Interviewer: How does a minibinder grip a patch that mixes oily side chains, charged arginines and a glycine-rich tail offering little but backbone? That is the problem posed by the bacterial molybdopterin synthase sulfur carrier subunit.

The target is: MAVTVYIPTPFRRATGNRDRVTVAADDVGSLLDTLEQSYATLRGLVRNEHGEVHHHVNIFVNSEGIDALQGLKTPLQDGDEVTIIPALAGGGP

The starting binder is: MTVWVAQEDKNDGPEIFPDASVEPAVKDLSEEVKKVVYEVVEIYKKLGKNINYSKKIYNIGKYTAEVEPEKIKPGPKVPATYVLTINLDPQ

Predicted structure:
């Protein structure tokens, strides 16, 4: 499934200043796996070392937060838009 | 280095980025860096809802601060999230 991912400003240095990236994935978890393989410096920004989404990061599929869906197992369709949003303060290299 | 603060707009309140929301971003930073971050945050707090959403560059002490505010709204029924991103580079 070809999915567009919105990269929030704090994470943009990890994606070469791209605000949107197209990723082929069947669910949110595999989307993040693929994204982190493509952009190694993104590792740790969205998910912790255990593969769990940080509490200070929200992920939406279209207009629905994944916590109201199936979390990382939320299925994706062609043309879906995934939005990554920082929910609290943070920092990184 | 990158520091950010985020604020969900639940009710169009007057204060954006209260000190309690900034502290997790700065708690482990040197006092010099903390001061730069708080100085930048104060600039944007004073603007409130009148924020210009363009990238700005500030020179504060021995740091260049590239600052970018953004408003993220995934849908009409989802509250917007304001994010202030501060990229600090020493001179």
């Amino acid at each position: 499934m070809a999915v567009t991912v919105y990269i929030p400003t704090p994470f943009r240095r990890a994606t070469g200043n791209r605000d949107r990236v197209t990723v082929a994935a069947d669910d949110v978890g595999s989307l993040l796996d693929t994204l982190e393989q493509s952009y190694a410096t993104l590792r740790g920004l969205v998910r912790n070392e255990h593969g769990e989404v940080h509490h200070h990061v929200n992920i939406f599929v279209n207009s629905e937060g994944i916590d109201a869906l199936q979390g990382l197992k939320t299925p994706l369709q062609d043309g879906d838009e995934v939005t990554i949003i920082p929910a609290l303060a943070g920092g990184g290299p | 280095m990158t520091v950010w603060v985020a604020q969900e707009d639940k009710n169009d309140g007057p204060e954006i980025f209260p000190d309690a929301s900034v502290e997790p971003a700065v708690k482990d930073l040197s006092e010099e860096v903390k001061k730069v971050v708080y100085e930048v945050v104060e600039i944007y707090k004073k603007l409130g809802k009148n924020i210009n959403y363009s990238k700005k560059i500030y020179n504060i002490g021995k740091y260049t601060a590239e600052v970018e505010p953004e408003k993220i709204k995934p849908g009409p029924k989802v509250p917007a999230t304001y994010v202030l991103t501060i990229n600090l580079d020493p001179q």

Designer: Every structure and outcome here is a prediction, with no measured affinity behind it. Each trial mutates the parent sequence, meaning the best binder so far.

Interviewer: Binder Glu70 hydrogen-bonds to target Tyr6 and Thr9 and forms a salt bridge with Arg12. Would you expect proline in place of Glu70 to loosen the hold?

Designer: Yes, the predicted hold loosens sharply, and no reliable pose emerges. Proline has no carboxylate to serve that polar cluster, and it may also distort the binder's strand.

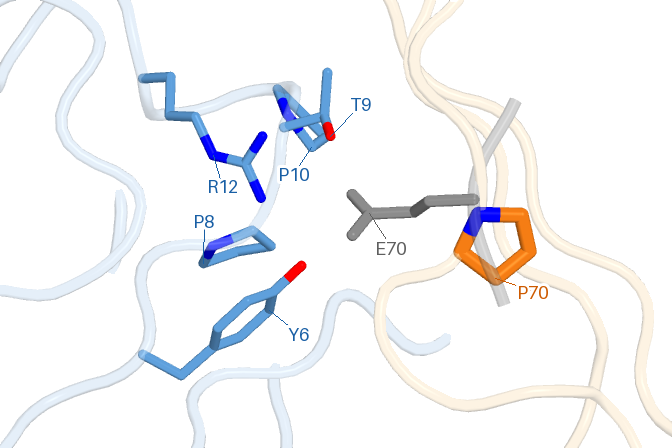
Proline (orange) in place of Glu70 (gray), overlaid on the parent's pose, with target Tyr6, Thr9 and Arg12 in blue. The close-ups each come from a single predicted structure, whose polar contacts are dashed; a bond that most other predictions lack is treated as absent in the text.

Interviewer: Take lysine in place of both Pro18 and Glu39, and leucine in place of Pro69. None has a steady target contact. Can this variant out-bind the parent sequence?

Designer: It can, by prediction, and becomes the parent. The new residues also stay off the target, and binder Ala6 loses contact with target Pro86. Leucine may suit the strand better than proline, but the contacts don't explain the gain.

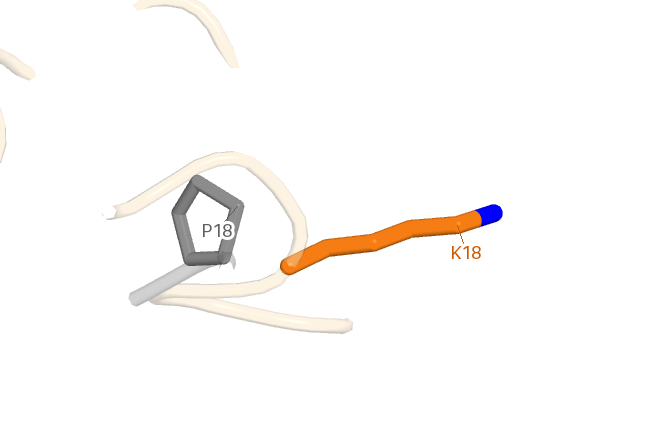
Lysine in place of Pro18, with no target residue close enough to draw.

Interviewer: Binder Ala6 lies against target Ala87 and Leu88, Ala25 against Ala89 and Gly90, and Val83 against Pro10 and Pro86. With isoleucine in place of Ala6 and arginine in place of both Ala25 and Val83, is binding better, worse or the same?

Designer: Far worse in the prediction, with no trustworthy pose. Bulk and charge probably fit these close, nonpolar contacts poorly, though no single mutation can be blamed.

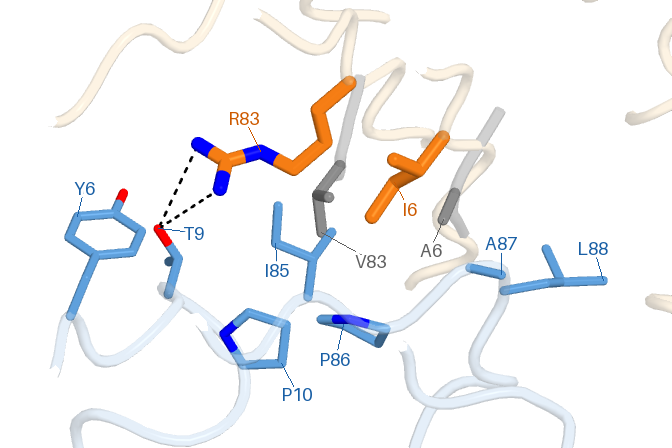
Isoleucine in place of Ala6 and arginine in place of Val83, near target Pro10, Pro86 and Leu88.

Interviewer: Binder Ile72 rests on target Tyr6 and Ile85. Would arginine in place of Ile72, aspartate in place of the polar Glu70 and alanine in place of the proline-facing Val83 loosen the hold?

Designer: Yes, greatly, as modelled, leaving the pose uncertain. Aspartate may not reach the target's polar cluster, arginine brings charge to an oily spot, and alanine fills less space. Any could contribute.

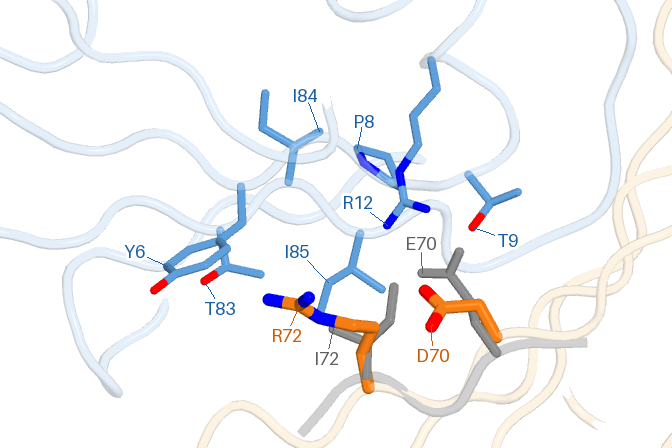
Aspartate in place of Glu70 and arginine in place of Ile72, near target Tyr6, Arg12 and Ile85.

Interviewer: Binder Pro74 sits on target Phe60 and Ile85, its backbone bonded to Ser63. Can tyrosine in place of Pro74, with valine in place of Ala6 and leucine in place of Ala25 along the target's tail, out-bind the parent?

Designer: No, it is predicted to fall short. Tyr74 and Leu25 keep the old partners and Val6 adds target Pro86, but the backbone bond from position 6 to target Leu88 goes. Larger side chains may push the tail out of position.

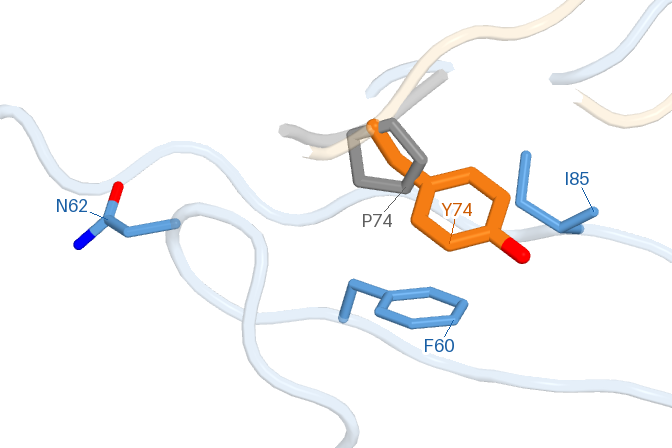
Tyrosine in place of Pro74, near target Phe60 and Ile85.

Interviewer: Glu42, in the binder's helix, has no lasting target contact. Is aspartate in place of Glu42 better, worse or the same?

Designer: About the same computationally, so the parent stays. Aspartate keeps the charge and likewise stays clear of the target, presumably changing little.

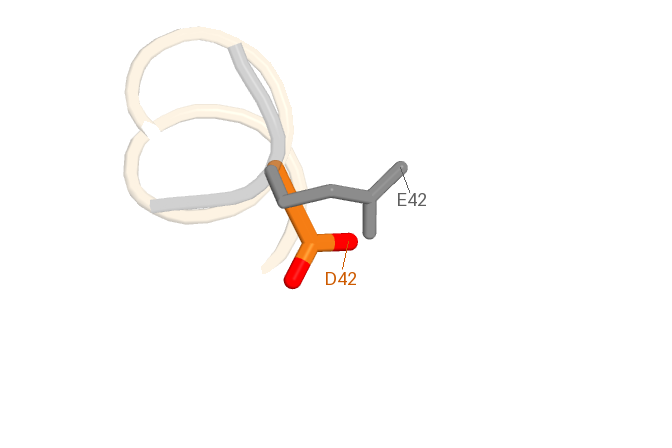
Aspartate in place of Glu42, with no target residue within drawing range.

Interviewer: Would you expect a looser hold from valine in place of Ala25 by the target's tail, methionine in place of Glu70 at its polar cluster, and leucine in place of Ile72 on its Tyr6 and Ile85?

Designer: Yes, a much looser one is predicted, without a dependable pose. Methionine cannot form the salt bridge, a plausible cause, though the other mutations may matter too.

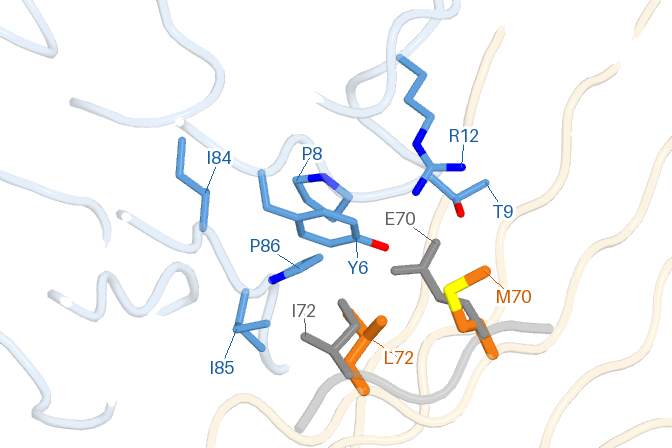
Leucine in place of Ile72 and methionine in place of Glu70, near target Tyr6, Arg12 and Ile85.

Interviewer: Binder Glu68 leans on target Thr9, while Asp28 and Leu29 make no steady contact. Can methionine in place of Glu68, asparagine in place of Asp28 and phenylalanine in place of Leu29 beat the parent?

Designer: Yes, this variant is predicted to bind better and carries forward. Met68 still meets target Thr9, and Phe29 grazes Gly92. Binder Met1 gains target Pro93, and binder Trp4 gains His56 and Ala87 while losing Phe11; some tail contacts also go. Methionine may suit threonine's methyl group, but the credit belongs to the set.

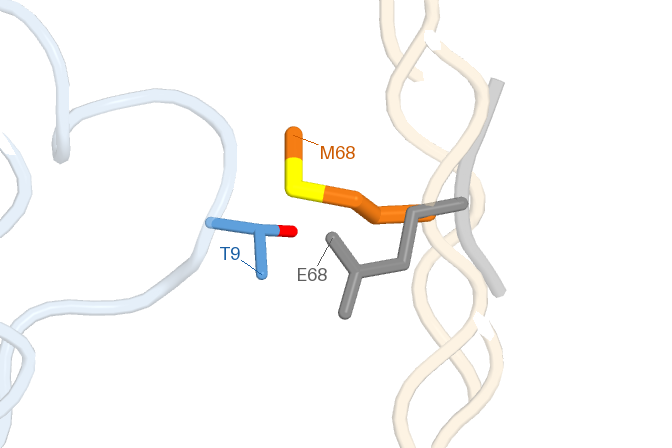
Methionine in place of Glu68, beside target Thr9.

Interviewer: Binder Thr2 pairs backbones with target Gly92, and binder Ile72 and Thr81 both touch target Ile85. How does binding compare with histidine in place of Thr2, methionine in place of Ile72 and tyrosine in place of Thr81?

Designer: It is predicted to be far worse, with no convincing pose. Each mutation removes a beta-branched residue, the kind strands favor, so the binder's sheet may suffer.

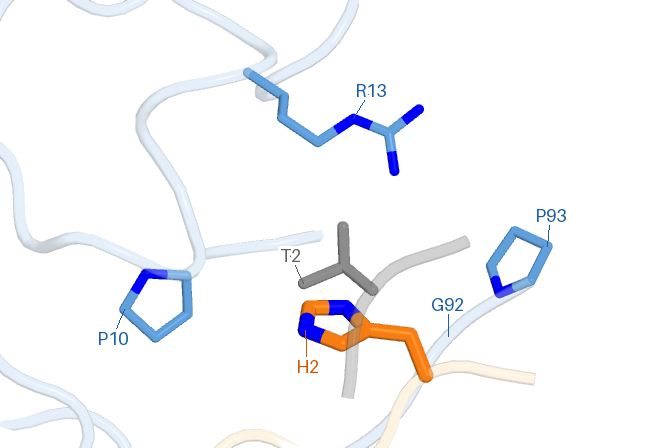
Histidine in place of Thr2, near target Pro10, Gly92 and Pro93.

Interviewer: Asn11 sits in a binder loop without steady target contact. Would glycine in place of Asn11 loosen the hold?

Designer: No, it tightens the predicted hold, giving a new parent. Glycine makes no steady contact either, so the interface offers no explanation. Perhaps the loop turns more easily.

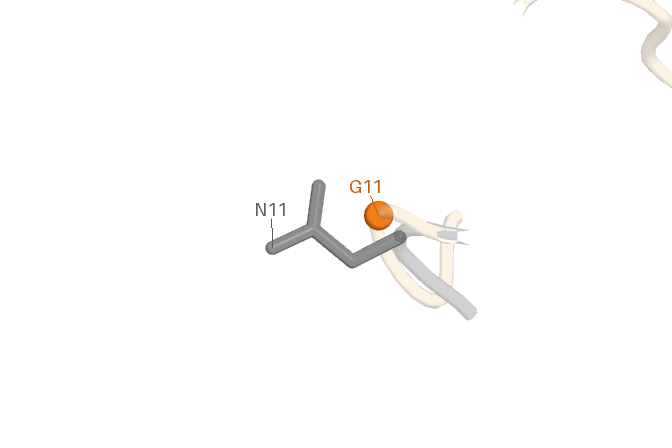
Glycine in place of Asn11, with no target residue near enough to show.

Interviewer: Binder Gly75 brushes target Ser63, Val78 touches Phe60, and Val83 meets the two prolines. Can proline in place of Gly75, isoleucine in place of Val78 and phenylalanine in place of Val83 out-bind the parent?

Designer: No, it falls far short in the prediction. Pro75 reaches target Phe60 and Ser63, Ile78 keeps Phe60, and Phe83 adds Ile85. Yet binder Thr2 loses target Pro10, and binder Trp4 loses His56. The added bulk may reseat the interface.

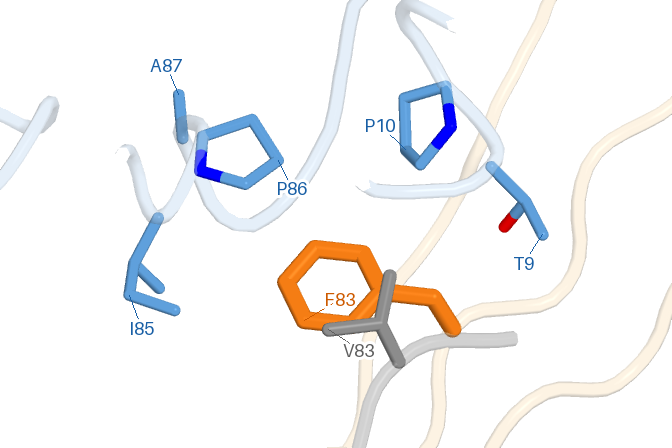
Phenylalanine in place of Val83, near target Pro10, Ile85 and Pro86.

Interviewer: Binder Trp4 touches target Pro10, His56, Pro86, Ala89 and Gly90, pairing backbones with that glycine. Is phenylalanine in place of Trp4 better, worse or the same?

Designer: Far worse, as computed. Phenylalanine keeps those partners and adds target Phe11 and Gly91, while binder Thr85 loses its hydrogen bond to target Thr9. The larger indole probably fills the space better, which a list of neighbors cannot show.

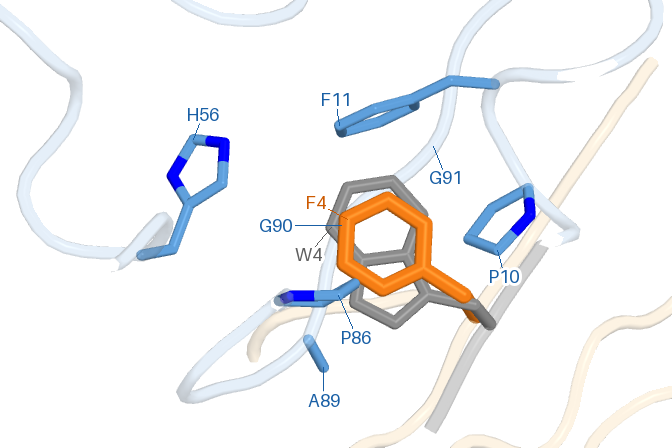
Phenylalanine in place of Trp4, among target Pro10, His56, Pro86 and Gly90.

Interviewer: Consider isoleucine in place of the tail-facing Ala25, with alanine in place of Met68 and methionine in place of Glu70, both touching target Thr9. Would the hold loosen?

Designer: Yes, the expected loss is large, and no credible pose forms. The missing carboxylate is again a suspect, alongside crowding at the tail and reduced packing on Thr9.

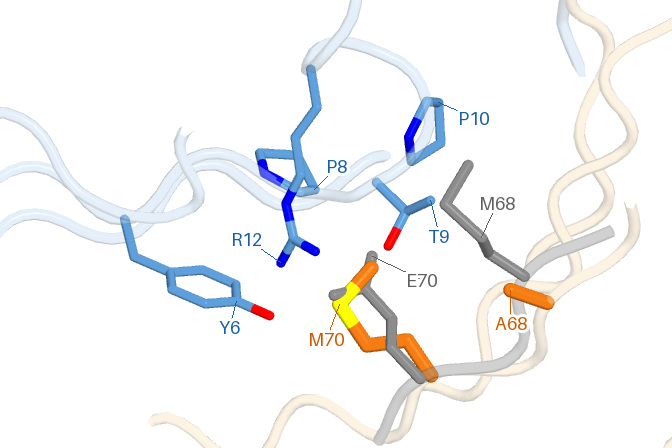
Methionine in place of Glu70 and alanine in place of Met68, near target Tyr6, Thr9 and Arg12.

Interviewer: Binder Ala6 touches target Ala87 and pairs with Leu88's backbone, Phe29 skims Gly92, and Met68 meets Thr9. Can threonine in place of Ala6, aspartate in place of Phe29 and glutamate in place of Met68 beat the parent?

Designer: No, predicted binding is much weaker. Thr6 hydrogen-bonds to the target backbone at Ala87 and Leu88, but the backbone pairing goes. Asp29 has no steady contact, and Glu68 still touches Thr9. Disturbed pairing or the added negative charge could be responsible.

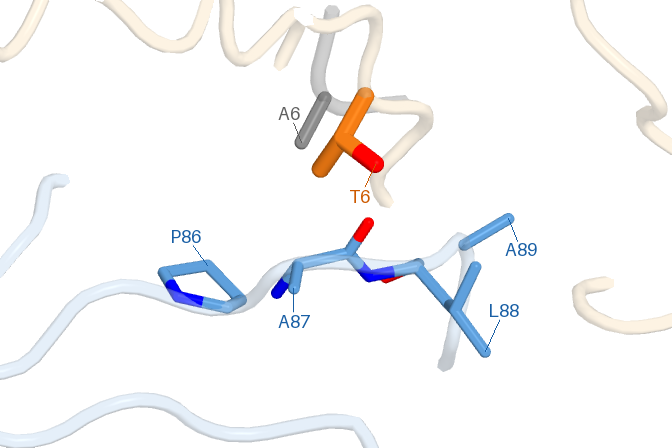
Threonine in place of Ala6, near target Pro86, Ala87 and Leu88.

Interviewer: How does glutamine in place of Val83 compare, alone at that contact with target Pro10 and Pro86?

Designer: Far worse, by prediction. Glutamine keeps both prolines and bonds to Pro86's backbone, but binder Glu70 loses its hydrogen bonds to target Thr9, and binder Trp4 loses His56. A long polar side chain seems to unsettle its neighbors here.

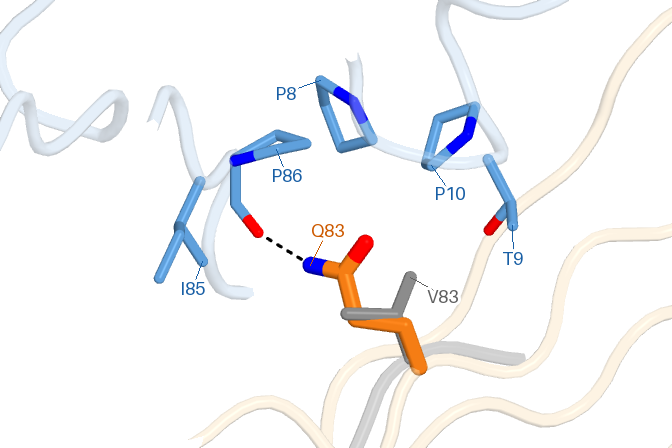
Glutamine in place of Val83, near target Thr9, Pro10 and Pro86.

Interviewer: Would serine in place of Ala25, against target Ala89 and Gly90, loosen the hold?

Designer: Yes, the modelled hold loosens. Serine keeps both contacts, but binder Ala6 loses its backbone bond to target Leu88. Even an added hydroxyl may be enough to shift the tail.

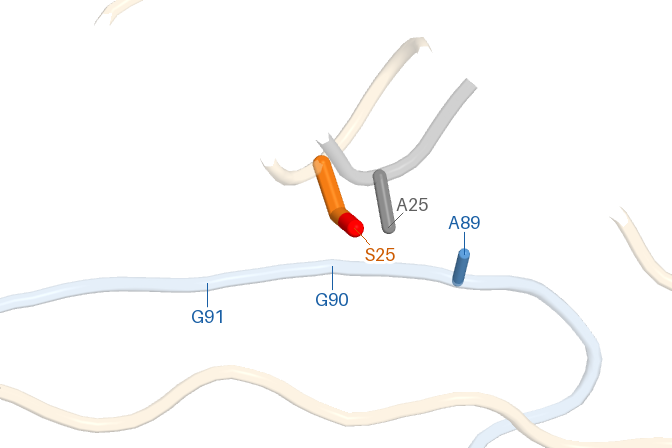
Serine in place of Ala25, beside target Ala89 and Gly90.

Interviewer: Take arginine in place of Ala6 at target Ala87 and Leu88, phenylalanine in place of Gly75 near Ser63, and leucine in place of Val83 on the prolines. Can that out-bind the parent?

Designer: No, it is predicted to fall far short. Arg6 bonds to target Pro86's backbone, Phe75 meets Thr4, Tyr6 and Glu81, and Leu83 loses Pro86. Binder Glu70 loses its bonds to target Tyr6 and Thr9's backbone, suggesting that the binder shifts.

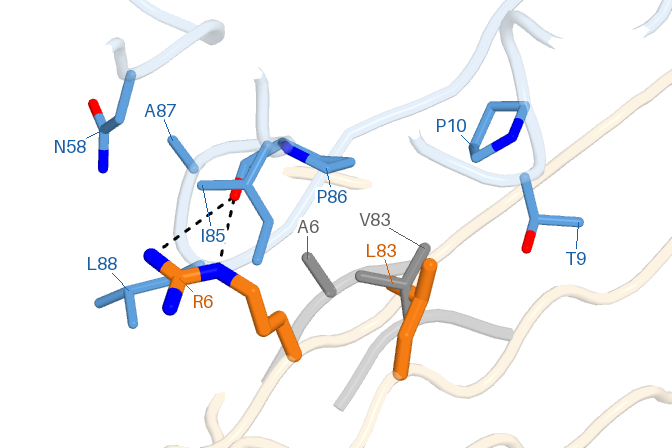
Arginine in place of Ala6 and leucine in place of Val83, near target Pro10, Pro86 and Leu88.

Interviewer: Which design is best overall?

Designer: The one carrying Gly11, Lys18, Asn28, Phe29, Lys39, Met68 and Leu69. It has a confidently modelled interface and is predicted to bind far better than the start.

Its sequence is: MTVWVAQEDKGDGPEIFKDASVEPAVKNFSEEVKKVVYKVVEIYKKLGKNINYSKKIYNIGKYTAEVMLEKIKPGPKVPATYVLTINLDPQ

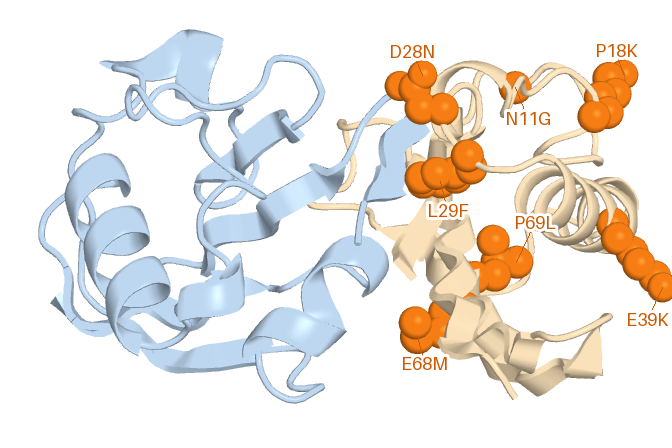
The final complex, with the target pale blue, the binder pale orange and side chains that differ from the start as orange spheres.

Interviewer: So what does this target want from a binder?

Designer: The predictions favor a strand that pairs with the target's tail through binder Thr2, Trp4 and Ala6, with tryptophan at 4 and alanine at 25. They favor compact, nonpolar Val83 against target Pro10 and Pro86, and Glu70's carboxylate facing target Tyr6, Thr9 and Arg12.

Less directly tested are binder Ile72, Pro74, Val78 and Thr81 across the target's oily Ile85 and Phe60 patch, Met68 and Thr85 on target Thr9, and the salt bridges from binder Glu66 and Asp89 to target Arg13.

The predictions disfavor shrinking Trp4, removing Glu70's carboxylate, or adding bulk or polarity at binder positions 6, 25 and 83, though 6 changes only alongside other mutations. Extra contacts in that core do not guarantee better predicted binding, and the gains come from mutations at its edge or away from it.